# Designing a minibinder for the PIK helical domain

The target is the PIK helical domain of mouse phosphatidylinositol 3-kinase C2 domain-containing subunit gamma.

Target sequence: RTDHEEPPRECLKHIAKLSQKKSPLLLSEEKRRYLWFYRLYCNNENSSLPLVLGSAPGWDEETVSEMHAILRRWTFSHPWEALGLLTSRFPDQDIREVAVQQLDTLLTDELLDCLPQLVQAVKFEWNLESPLVELLPRRPLQSIRVAHCLYWLLRDAQGEAYFKSWYQELLAALQFC

Starting binder: DERERERRRQFRLRAGYANLLDRLAREVGSPDVYARAEEDGDTARIEVFHGDRIERETVDLAD

All structures and changes in binding described here are computed predictions, unconfirmed by measurement.

## Tryptophan in place of Leu13

The starting binder, our first incumbent, has no reliable pose, so Leu13 in its helix has no assignable contacts. Does tryptophan here help, hurt, or make no difference?

Result: Predicted to make little difference. The binder's placement remains uncertain.

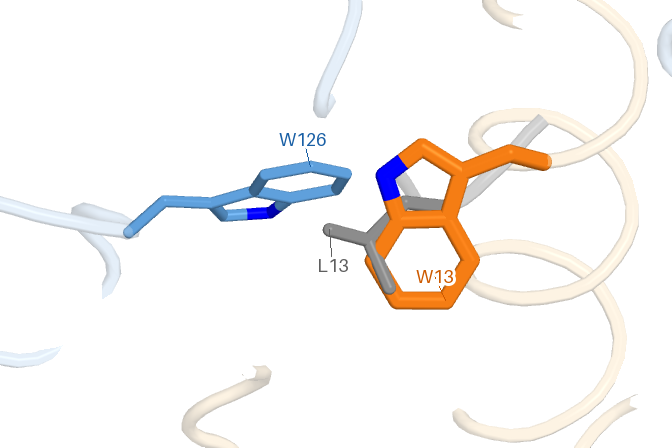
Tryptophan (orange) in place of binder Leu13 (gray), with target Trp126 (blue). Each close-up shows one of several predicted models, with close polar atoms joined by dashes; only those that persist from model to model count as bonds in the text.

## Isoleucine in place of Val33

Val33, in a binder loop, also lacks defined partners. How would isoleucine change the interaction?

Result: It likely wouldn't change predicted binding. The extra carbon brings no dependable pose.

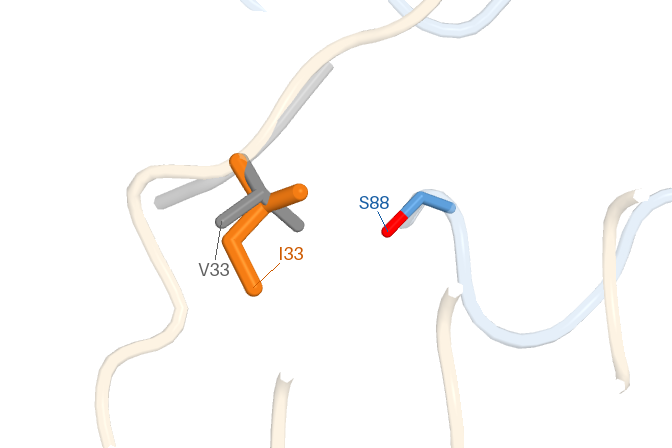
Isoleucine in place of binder Val33, with target Ser88.

## Valine in place of Ala37

Ala37 lies on the binder's first strand, its contacts undefined. Would the valine variant bind better or worse than the incumbent?

Result: Far better, by prediction, and it becomes the incumbent. The binder now docks, with Val37 against target Trp126. The small branched side chain probably supplies a hydrophobic anchor that alanine cannot.

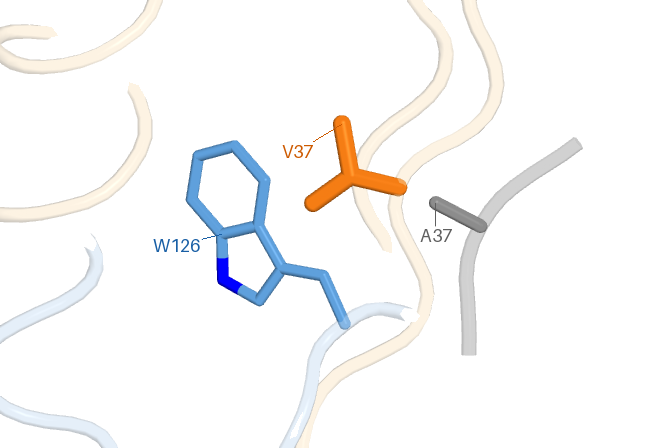
Valine in place of binder Ala37, with target Trp126.

## Phenylalanine in place of Ala35

On the same strand, Ala35 grazes target Glu125 and Trp126. Is the phenylalanine variant a poorer binder?

Result: Yes, far poorer as modelled. The ring meets target Phe124 and Trp126, but binder Arg14 stops packing against target Trp59 and Asp92. The added bulk may displace the helix.

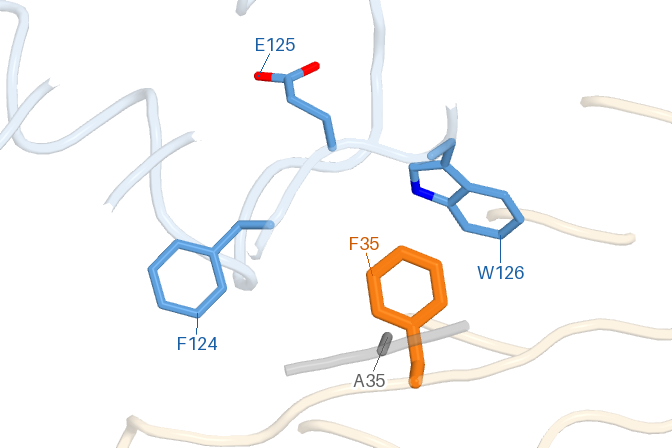
Phenylalanine in place of binder Ala35, with target Phe124, Glu125 and Trp126.

## Valine in place of Tyr17

From the binder's helix, Tyr17 rests against target Ser88, Pro91 and Trp126, hydrogen bonding to Trp126 and the Ser88 backbone. Is valine helpful, harmful, or neutral?

Result: About neutral in prediction, so Tyr17 stays. Valine keeps only the Trp126 packing. New helix contacts with target Val64 may offset the losses.

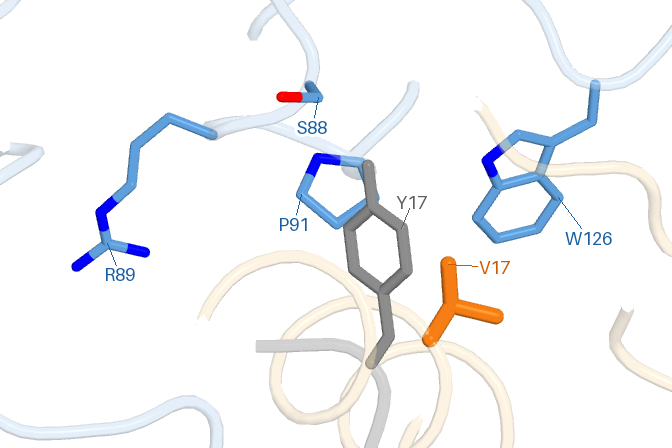
Valine in place of binder Tyr17, with target Ser88, Arg89, Pro91 and Trp126.

## Isoleucine in place of Val37

Binder Val37 leans on target Trp126. How would isoleucine change the interaction?

Result: It would greatly weaken predicted binding, leaving no reliable pose. With alanine also faring poorly, this site seems to accept a narrow range of sizes.

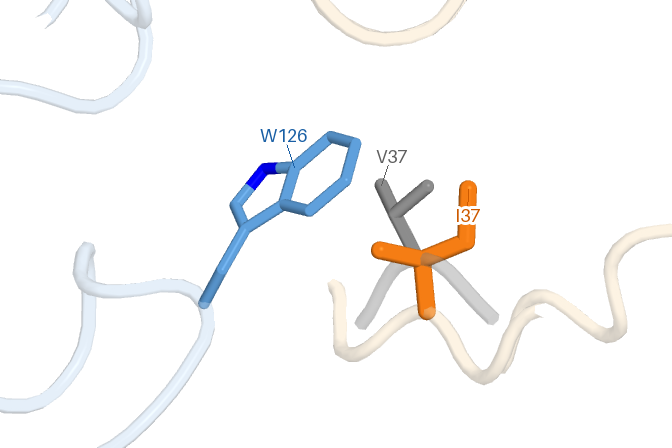
Isoleucine in place of binder Val37, with target Trp126.

## Tryptophan in place of Phe11

Phe11, on the binder's helix, touches target Trp59 and Asp60. Would the tryptophan variant bind better or worse?

Result: Far worse in the computation. Docking becomes uncertain, perhaps because the larger ring does not fit.

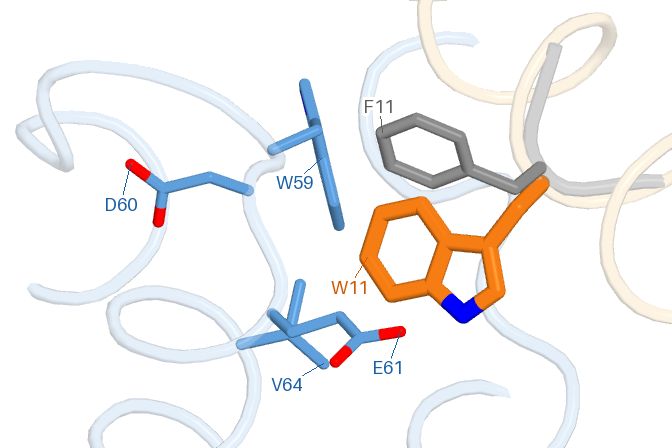
Tryptophan in place of binder Phe11, the old binder overlaid on the new pose, with target Trp59, Asp60, Glu61 and Val64.

## Histidine in place of Tyr34

Tyr34, on the binder's first strand, lies against target Lys123, Phe124 and Phe163. Is the histidine variant a poorer binder?

Result: Yes, it is predicted to be far poorer, without a settled pose. A smaller, more polar ring probably suits this aromatic patch badly.

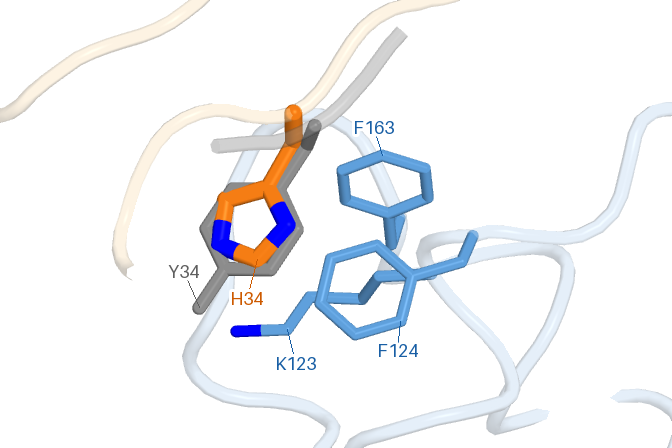
Histidine in place of binder Tyr34, with target Lys123, Phe124 and Phe163.

## Arginine in place of Phe49

Phe49, on the binder's second strand, contacts target Tyr162 and Phe163. Does arginine help, hurt, or make no difference?

Result: It helps predicted binding, and this variant becomes the incumbent. Arg49 touches only Tyr162, and some packing disappears elsewhere, so the contacts do not explain the gain.

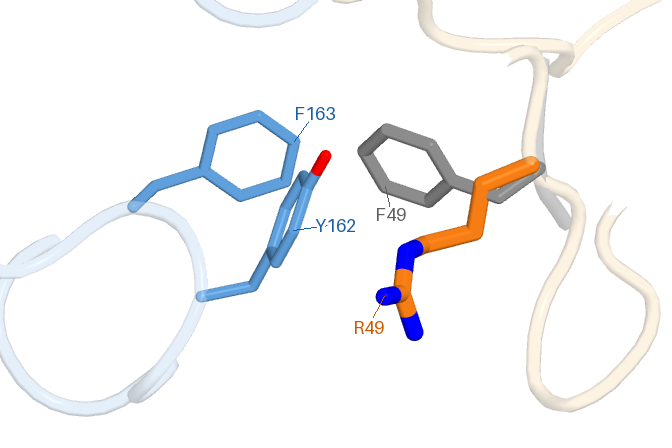
Arginine in place of binder Phe49, with target Tyr162 and Phe163.

## Phenylalanine in place of Arg36

Arg36, on the binder's first strand, lies along target Tyr162 and Trp166 and hydrogen bonds to the Tyr162 backbone. How would phenylalanine change the interaction?

Result: It is expected to weaken it. The ring contacts target Phe163 and Trp166 but cannot make the backbone bond, a likely cause of the decline.

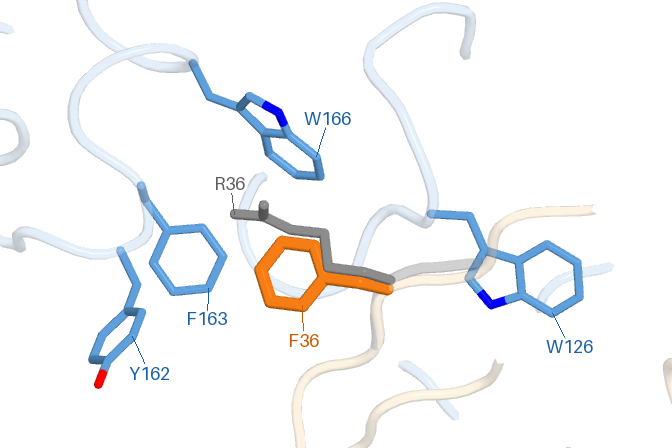
Phenylalanine in place of binder Arg36, with target Trp126, Tyr162, Phe163 and Trp166.

## Histidine in place of Val33

In the binder's loop, the Val33 backbone now hydrogen bonds to target Ser88. Would the histidine variant bind better or worse?

Result: Far worse as modelled, with no trustworthy placement. Histidine may disturb the loop shape that presents this backbone.

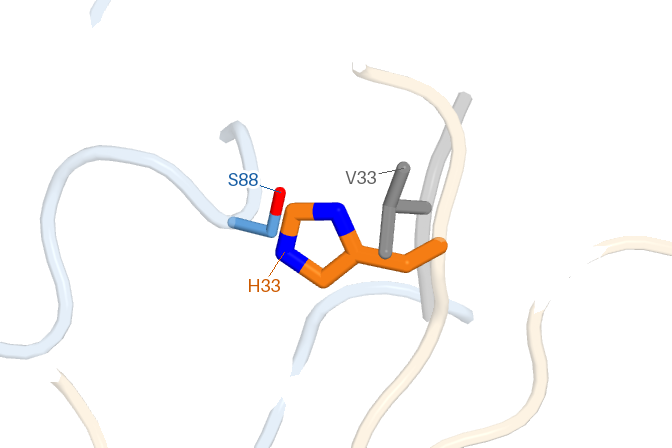
Histidine in place of binder Val33, with target Ser88.

## Glutamate in place of Leu21

Leu21, on the binder's helix, nestles against target Leu25, Ser88 and Arg89. Is the glutamate variant a poorer binder?

Result: Yes, far poorer by prediction, and its pose is uncertain. Burying a charge beside Leu25 probably costs more than Arg89 can repay.

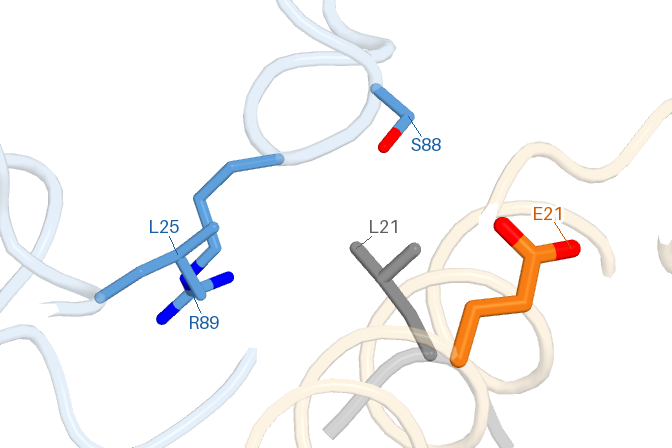
Glutamate in place of binder Leu21, with target Leu25, Ser88 and Arg89.

## Phenylalanine in place of Ala18

Ala18, on the binder's helix, touches target Trp59. Is phenylalanine helpful, harmful, or neutral?

Result: Helpful in prediction, giving a new incumbent. Phe18 keeps Trp59 and reaches target Arg89 and Pro91, apparently filling space that alanine leaves empty.

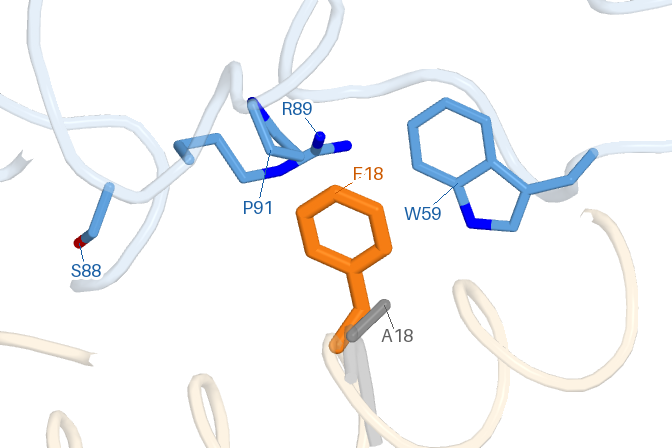
Phenylalanine in place of binder Ala18, with target Trp59, Ser88, Arg89 and Pro91.

## Valine in place of Tyr17, beside Phe18

Binder Tyr17 retains both hydrogen bonds and its packing against target Pro91 and Trp126. How would valine change the interaction now?

Result: It would greatly weaken modelled binding. Valine again touches only Trp126, while binder Phe18 loses Pro91 and binder Leu21 loses target Leu25. Since this replacement was neutral earlier, tyrosine may now be supporting its new neighbor.

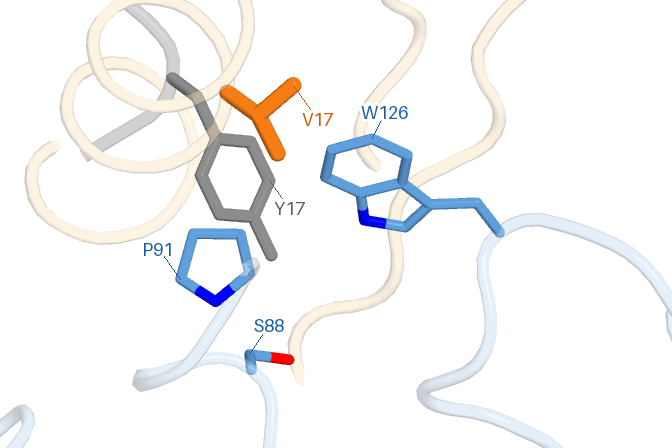
Valine in place of binder Tyr17, with target Ser88, Pro91 and Trp126.

## Phenylalanine in place of Arg49

Binder Arg49 rests on target Tyr162. Would the variant restoring phenylalanine bind better or worse?

Result: Neither; predicted binding is about the same, and Arg49 stays. The ring touches target Tyr162 and Phe163, while binder Arg7 loses its salt bridge to target Glu61. Arginine's earlier advantage seems to depend on context.

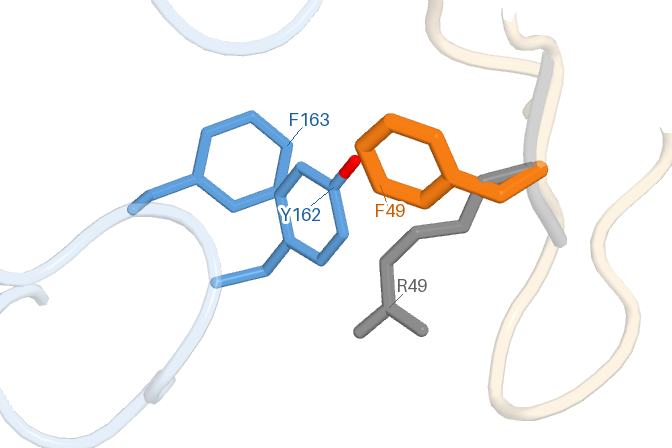
Phenylalanine in place of binder Arg49, with target Tyr162 and Phe163.

## Tryptophan in place of Arg36

Binder Arg36 still contacts target Tyr162 and Trp166, bonding to the former's backbone. Is the tryptophan variant a poorer binder?

Result: Yes, far poorer as computed. Like phenylalanine, it meets target Phe163 and Trp166 without the backbone bond. Binder Glu47 also loses its hydrogen bond to Tyr162. Aromatic packing apparently cannot replace these polar links.

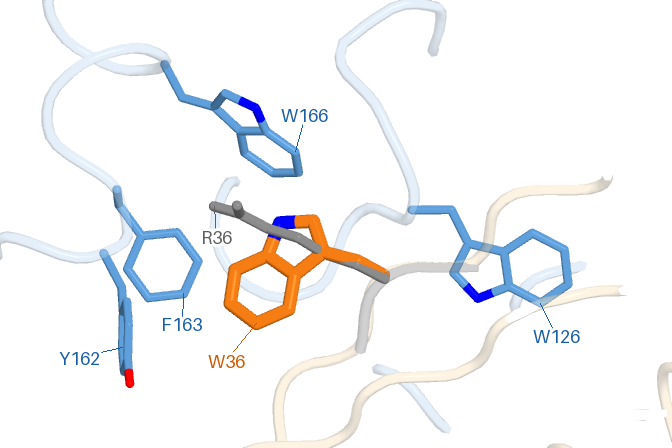
Tryptophan in place of binder Arg36, with target Trp126, Tyr162, Phe163 and Trp166.

## Alanine in place of Tyr34

Binder Tyr34 still sits against target Lys123, Phe124 and Phe163. Does alanine help, hurt, or make no difference?

Result: It hurts predicted binding greatly. Alanine touches the same residues but presumably covers much less surface. Together with the histidine variant, this suggests the patch needs a large aromatic ring.

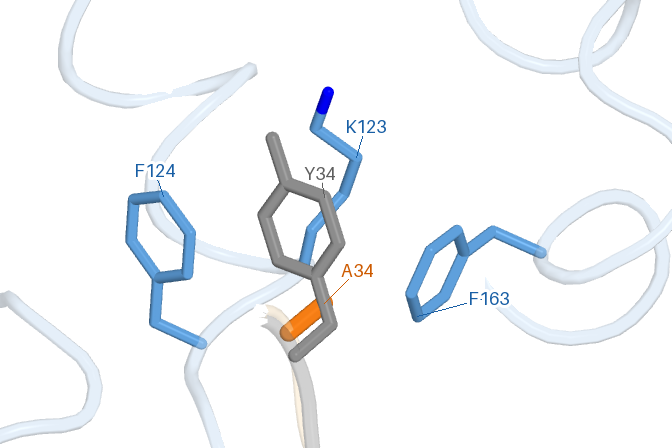
Alanine in place of binder Tyr34, with target Lys123, Phe124 and Phe163.

## The final design

The best design carries valine in place of Ala37, arginine in place of Phe49 and phenylalanine in place of Ala18. It has a well-defined modelled interface and is predicted to bind far better than the start.

Final binder: DERERERRRQFRLRAGYFNLLDRLAREVGSPDVYARVEEDGDTARIEVRHGDRIERETVDLAD

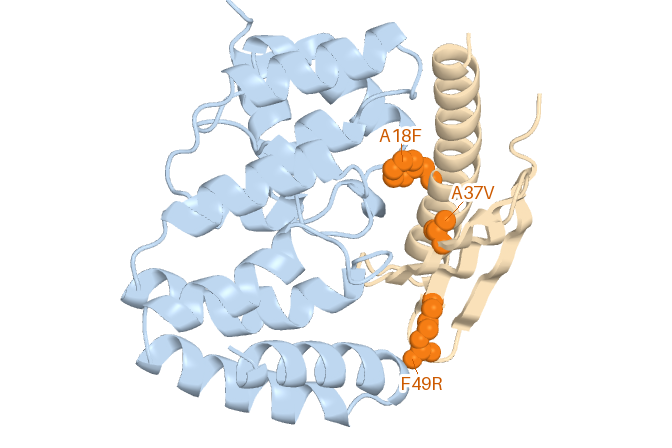
The final complex, with the target pale blue, the binder pale orange and the changed side chains as orange spheres.

## What this target wants

On the binder's strands, the predictions favor Val37 against target Trp126, a large aromatic at 34 against target Phe124 and Phe163, and Arg36 bonding to the target's Tyr162 backbone. Position 49 accepts arginine or phenylalanine in the final setting.

Along the helix, they favor phenylalanines at 11 and 18 against target Trp59, hydrogen-bonding Tyr17 between target Ser88 and Trp126, and hydrophobic Leu21 against target Leu25. Binder Arg7, Arg14 and Asp22 form modelled salt bridges with target Glu61, Asp92 and Arg32, respectively, though no variant tests them directly.

The predictions disfavor extra bulk at binder positions 11, 35 and 37, alanine at 37, histidine at 33, negative charge at 21, aromatics at 36, and smaller side chains at 34 or, in the final setting, 17.